# Reading a minibinder's interface with a DUF3574 protein

The starting design was a 64-residue minibinder in which a loop joined helix 1 to helix 2. It had no reliable predicted position on its target, a DUF3574 domain-containing protein from Streptomyces. All structures and effects on binding described here are presumably sensible estimates from structure prediction, and none was measured.

Target sequence: MTPISDDSPRASRGPRRSRLRLAAITLSAALLGAGAPTAYAALTDDARPTTTRTAAPPQKTAEGRPYIETSLLFGTARPNGGPPVTDKEFHAFVDAYVTPRFPAGLTVQDGYGQYRDSHGTIERERSYELILLYPTSQARPNGPKIEQIRAAYMKRFGQESVARIDDSARVDF

Starting design: MDFSKLTTEELRAELQRLAREKGGRIPADAPDEDLEFYAELYLYMMIDDGEVPPGEEKPVRRRA

Structure prediction before any mutation:
């Protein structure tokens, strides 16, 4: 027995602690995403309106035009261990799955998620936010594309969820 | 579509062709070690699009 008894604090001890922390971090990311589905349904609320819900003709207005801002939040910790998702892996995912679906543009920001686990430990994980802006009139055709992006990330990187946040915005380019 | 039989140069060319066809990108200076990852992503996308049967998404982790 070593004097410090495996007190290499950064080194993983038994798998139990590593698994618990990974799982808890993943759950936190999932909790953030749980609210997004409601906005998706509201964005497809085209039942009444209408045939003329095309975006307004390309006339300029002083205050910008109606857009949807969709934010997707991606965690990077893997539930079964292994290295977290890297910048290279995330950017390659964006290049292959997101750009073809949203060629008009996208924004990626990086950050971290943080939460207190059931043992009182603050857990932190790198995360990415993907921001998509599209005219409100395109909400219906874009919904399936966004869901494909979420599903592919969850499957490819073993994530339990990708949070989706939709909001209305006025955007002037 | 069998990426496991391509050399690294052939794989890079094929992936650039697929990126152009699909409207995606692969950095022109992507390191060779990144190409297998891009290949896996494009296979998954083609399966999602119905161009490749789901049972054939074997990883392309073979050496070039």
């Amino acid at each position: 027995m070593t004097p410090i008894s495996d007190d290499s604090p950064r080194a993983s001890r038994g798998p139990r602690r590593s698994r618990l922390r990974l799982a808890a971090i993943t759950l936190s990311a999932a909790l953030l995403g749980a609210g997004a589905p409601t906005a998706y349904a509201a964005l497809t609320d085209d039942a009444r309106p209408t045939t003329t819900r095309t975006a307004a003709p390309p006339q300029k207005t002083a205050e910008g035009r109606p857009y949807i801002e969709t934010s997707l939040l991606f965690g990077t910790a893997r539930p079964n261990g292994g290295p977290p998702v890297t910048d290279k892996e995330f950017h390659a995912f964006v290049d292959a799955y997101v750009t073809p679906r949203f060629p008009a543009g996208l924004t990626v920001q990086d950050g971290y998620g943080q939460y207190r686990d059931s043992h009182g430990t603050i857990e932190r994980e790198r995360s990415y936010e993907l921001i998509l802006l599209y005219p409100t009139s395109q909400a219906r055709p874009n919904g399936p594309k966004i869901e494909q992006i979420r599903a592919a990330y969850m499957k490819r990187f073993g994530q339990e969820s990708v949070a989706r946040i939709d909001d209305s915005a006025r955007v002037d380019f | 579509m069998d990426f496991s039989k391509l050399t690294t140069e052939e794989l890079r060319a094929e992936l650039q062709r697929l990126a152009r066809e699909k409207g995606g990108r692969i950095p022109a200076d992507a390191p060779d070690e990144d190409l297998e990852f891009y290949a896996e992503l494009y296979l998954y996308m083609m399966i999602d699009d119905g161009e490749v049967p789901p049972g054939e998404e074997k990883p392309v982790r073979r050496r070039a």

Each variant was made from the best design so far, called the current lead, and compared with it. Mutations always refer to the binder.

## The two helices and the loop between them

M45F, in helix 2, left predicted affinity about unchanged. An aromatic ring replaced a flexible side chain, but neither design settled into a dependable pose, and the mutation was not kept.

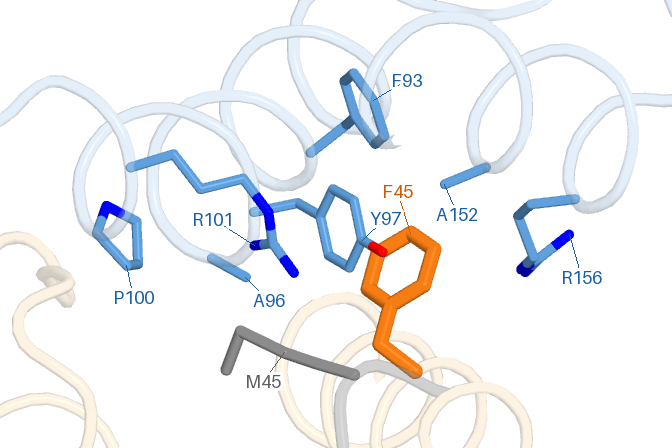
M45F near target F93, Y97 and R156, with the old side chain gray, the new one orange and target residues blue, as in all the close-ups. Only one of the repeated predictions is pictured each time, with dashes for its possible hydrogen bonds; some don't hold up in repeat predictions, and the text doesn't count them.

K22A, in helix 1, made the binder less likely to bind, by the model. It removed a long, positively charged side chain. With both poses uncertain, no contact could explain the decline.

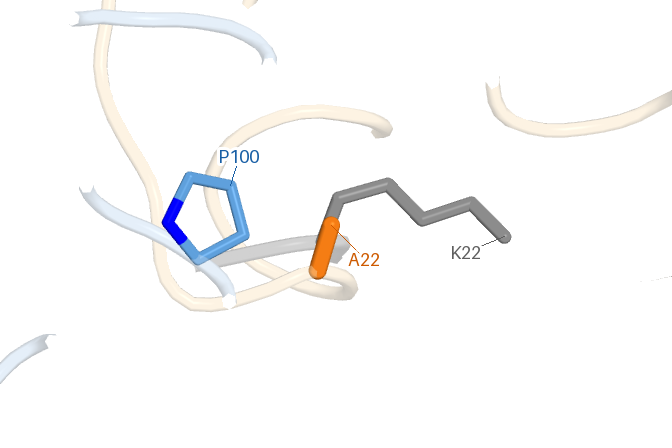
K22A, with target P100.

The loop mutation R25Q scored below the current lead. Glutamine can still form hydrogen bonds but lacks arginine's charge. Whether that mattered was unclear, since the binder's placement remained unresolved.

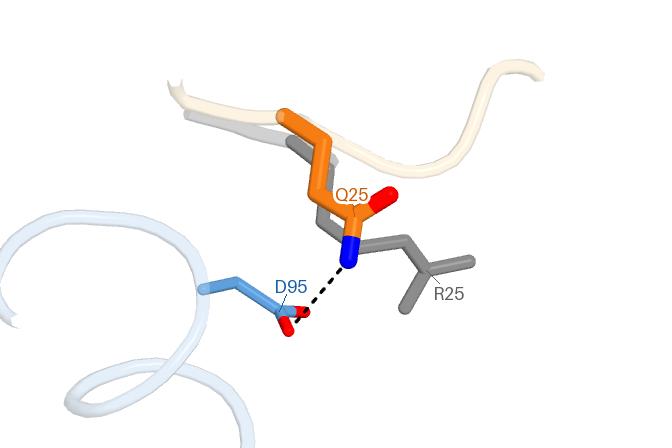
R25Q, with target D95.

Predicted affinity decreased with Y38L, in helix 2. Leucine offers neither the ring nor the hydroxyl of tyrosine, although there was no trustworthy interface in which to trace either loss.

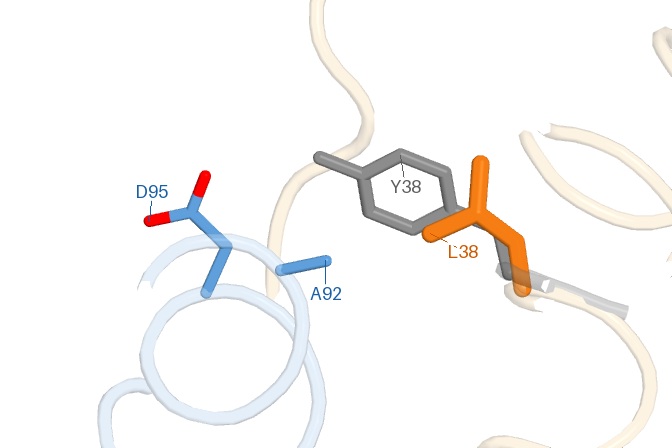
Y38L, with target A92 and D95.

Together, R25L, L41D, M45D and D49A were computed to be unfavorable. The loop lost a positive charge, while helix 2 exchanged two hydrophobic residues for acids and lost an acid farther along. Charges are costly to bury, but without a settled pose that explanation was only speculation.

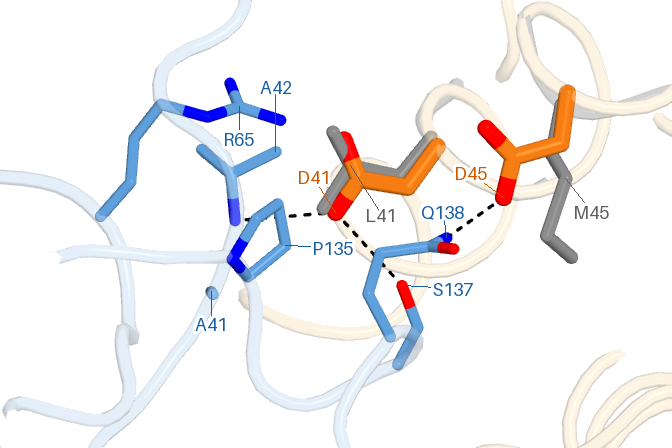
L41D and M45D near target R65, P135 and Q138, with the old binder laid onto the new pose.

K22M was also expected to reduce affinity, and the pose stayed uncertain. Methionine restored the length that alanine lacked, so the two mutations hinted that lysine's charge was useful here. The starting design remained the current lead.

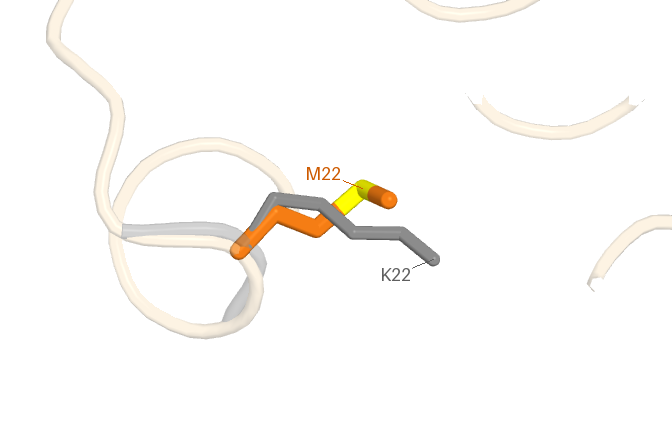
K22M, with no target residue close enough to draw.

## The end of the loop and the far turns of helix 2

With P31D, in the loop just before helix 2, predicted affinity increased greatly. The binder now took up a defined position, with D31 grazing target K88. An acid suits the neighborhood of a lysine, but so light a contact hardly explained so large a gain. Removing proline may also have freed the loop to adopt a better shape. This variant became the current lead.

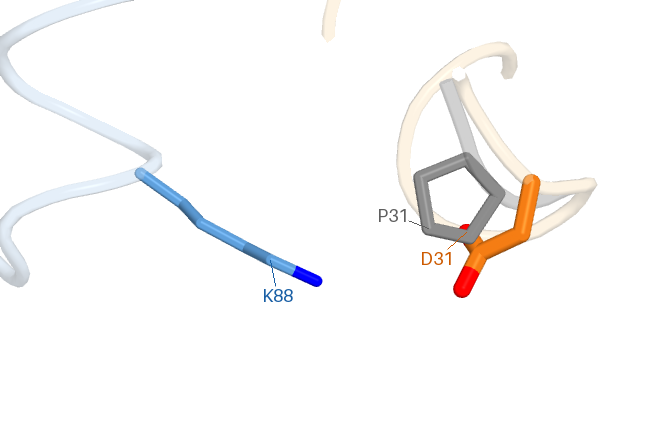
P31D, with target K88.

M45F, tried again on this background, was expected to enhance affinity. M45 had rested against target Y97 and made a backbone hydrogen bond to it. F45 lay against Y97 too, but also reached target F93, A152 and R156. That broader packing probably outweighed the loss of the backbone bond and of a hydrogen bond from binder D48 to Y97.

The mutation was carried forward. Its earlier neutral result suggests that a larger side chain may help only once the binder is positioned to use it.

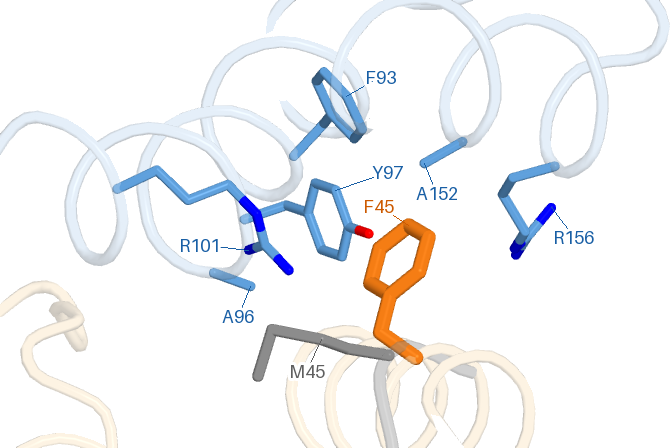
M45F, with target F93, Y97, A152 and R156.

A28D scored level with the current lead and was set aside. This loop position had no lasting contact with the target as either alanine or aspartate, so the added charge apparently found no partner.

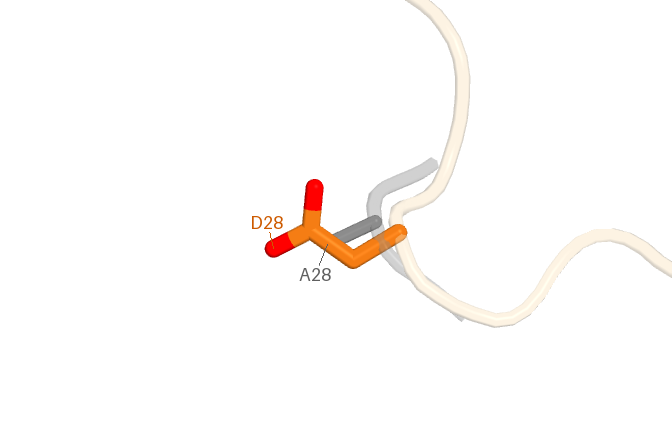
A28D, with no target residue close enough to draw.

The combination of T8D, D31S, Y44I and M46L was less likely to bind, by the model. Position 8 in helix 1 and position 46 in helix 2 made no consistent target contact before or after. S31 gave up the light touch on target K88, while I44 lay against target R156 as Y44 had.

Elsewhere, binder F45 lost its packing with target A152 and R156, and binder D48 lost a salt bridge to target K155. In exchange, binder F37 reached R156 and D48 regained its hydrogen bond to target Y97. The trade appeared to be a poor one, though no single mutation could be blamed, and the variant was dropped.

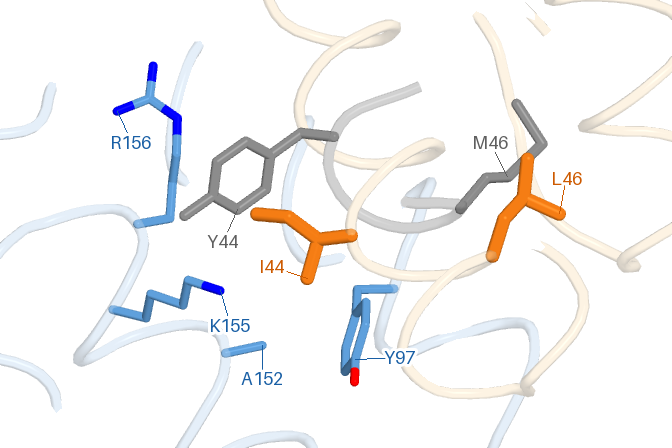
Y44I and M46L, with target Y97, A152, K155 and R156.

## The start of helix 2 and the tail

D34P caused a large decrease in predicted affinity. Near the start of helix 2, D34 had packed against target K88 and formed a salt bridge with it. With proline there, the binder could no longer be placed reliably. Proline removes the charge and constrains the backbone, and either effect could have been responsible, so D34 stayed.

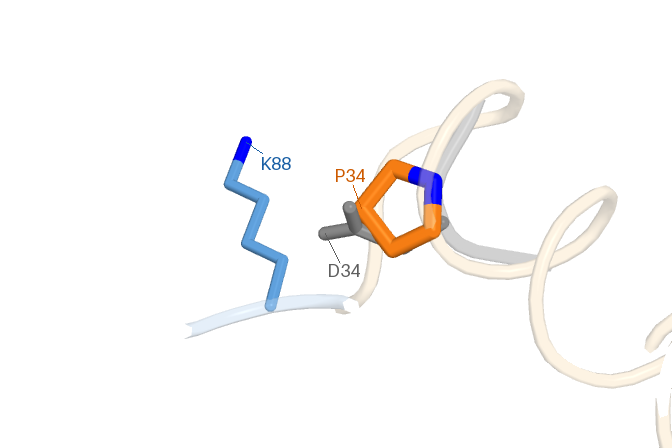
D34P, with target K88.

R63A was computed to be essentially neutral and was not adopted. Neither side chain engaged the target steadily from this position in the binder's tail, which fit the lack of effect.

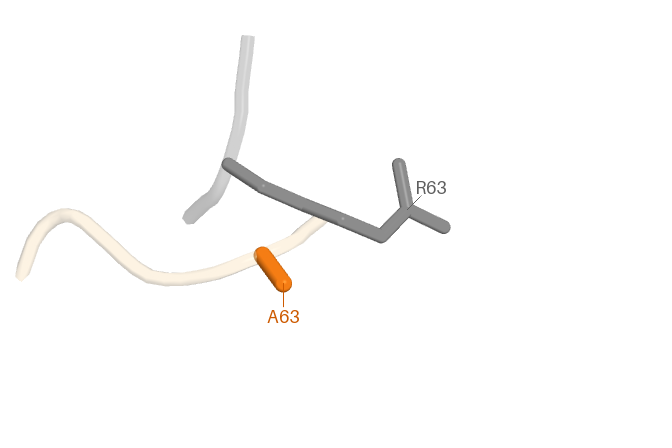
R63A, with no target residue close enough to draw.

## The target-facing side of helix 2

A variant carrying Y38V, Y42F, F45K and D49W scored far below the current lead and lost its defined pose. All four positions had been in contact with the target. Y38 had lain against target A92 and D95, hydrogen-bonding to the latter, and Y42 had covered target A96. F45 had occupied the patch around target F93 and Y97, while D49 had made a hydrogen bond to Y97 and a salt bridge to target R101.

Lysine at 45 would bring a positive charge close to target R156, and tryptophan at 49 could not keep the salt bridge. Both were plausible costs, but their shares could not be separated from those of the other mutations.

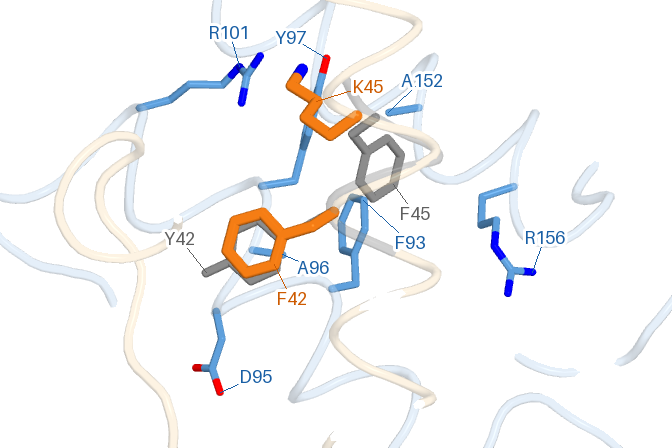
F45K and Y42F near target A96, Y97 and R156, with the variant laid onto the earlier design's pose.

F37Y, Y42E, Y44Q and D48Y together were computed to be strongly unfavorable, again leaving no dependable pose. Previously F37 had packed against target E89 and A92, Y42 against target A96 and Y44 against target R156, while D48 had paired with target K155. The variant made the first three positions more polar and removed the charge from the fourth. It may thus have weakened packing and charge pairing at once.

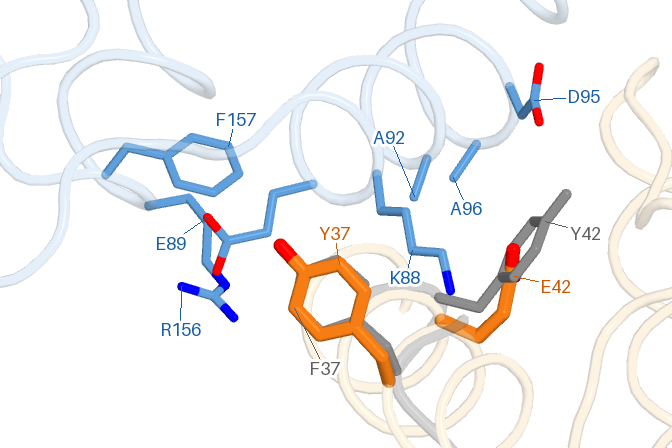
F37Y and Y42E near target E89, A92, D95 and A96, with the variant laid onto the earlier design's pose.

Y42K alone made binding far less likely, by the model. The tyrosine's contact with target A96 gave way to an unresolved pose. An alanine's small nonpolar surface is probably better covered by a broad ring than by a flexible, charged chain. Unlike the two preceding variants, this one isolated position 42 as important. None of the three was kept.

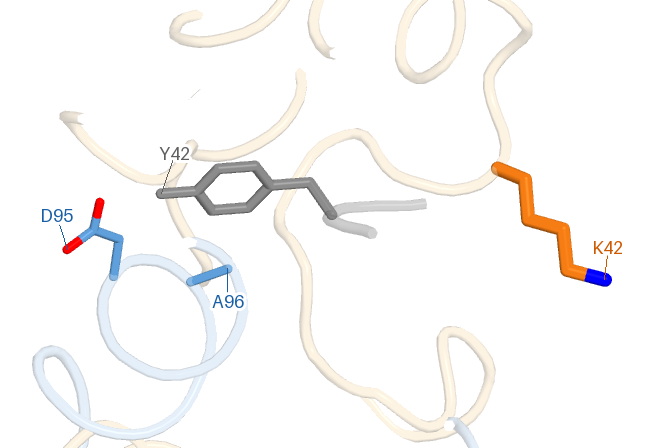
Y42K near target D95 and A96, with the variant laid onto the earlier design's pose.

Predicted affinity increased with I26F, D34E, L41M and Y44L combined. Loop position 26 stayed out of regular contact. E34 still packed against target K88 but lost the salt bridge, and neighboring binder E33 formed one instead. M41 kept leucine's contacts with target A92 and R156 and added target F93, while position 44 moved from R156 to target Y97.

Around them, binder F37 left target A92 and gained K88, and binder F45 exchanged target F93 and A152 for target P100. Helix 2 seemed to have settled into a better fit, although no individual mutation could take the credit. All four were retained.

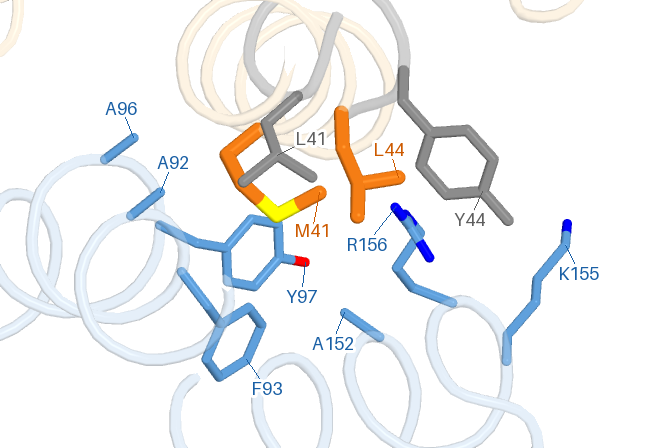
L41M and Y44L, with target A92, F93, Y97 and R156.

## The interface as a whole

That last variant was the best design overall. It carried I26F, P31D, D34E, L41M, Y44L and M45F, scored far above the starting design and had a confidently predicted interface.

Final design: MDFSKLTTEELRAELQRLAREKGGRFPADADDEELEFYAEMYLLFMIDDGEVPPGEEKPVRRRA

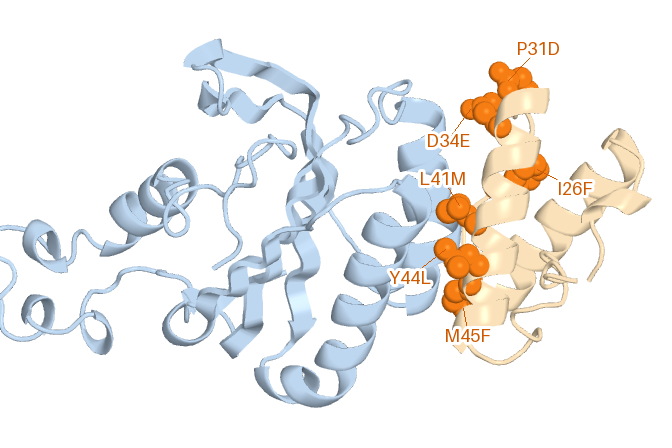
The final complex, with the target pale blue, the binder pale orange and side chains that differ from the start shown as orange spheres.

The predictions favor a binder helix laid along the target's helical surface from K88 to R101 and reaching across to R156. The center of this site suits hydrophobic and aromatic side chains. In the final model, binder Y42 covered target A96, M41 met A92, F93 and R156, L44 lay against Y97, and F45 spanned Y97, P100 and R101. Toward the other end, binder F37 packed on target K88 and E89, and Y38 on A92 and D95. Single mutations gave the clearest support for aromatic rings at binder positions 42 and 45.

Around that center, the predictions favor complementary polar groups. Binder D31 and E33 formed salt bridges with target K88, with E34 packed alongside, and binder E40 paired with target R156. Target D95 received a salt bridge and a backbone hydrogen bond from binder R25, as well as a hydrogen bond from Y38. Binder D48 hydrogen-bonded to target Y97.

The predictions argue against proline at binder position 31 or 34, lysine at 42, and replacing K22, R25 or Y38 with the residues tried. Charges at 41 and 45 also looked unpromising, though they were tested only in combinations. Changes at 28 and 63, which made no steady contact, offered no predicted benefit.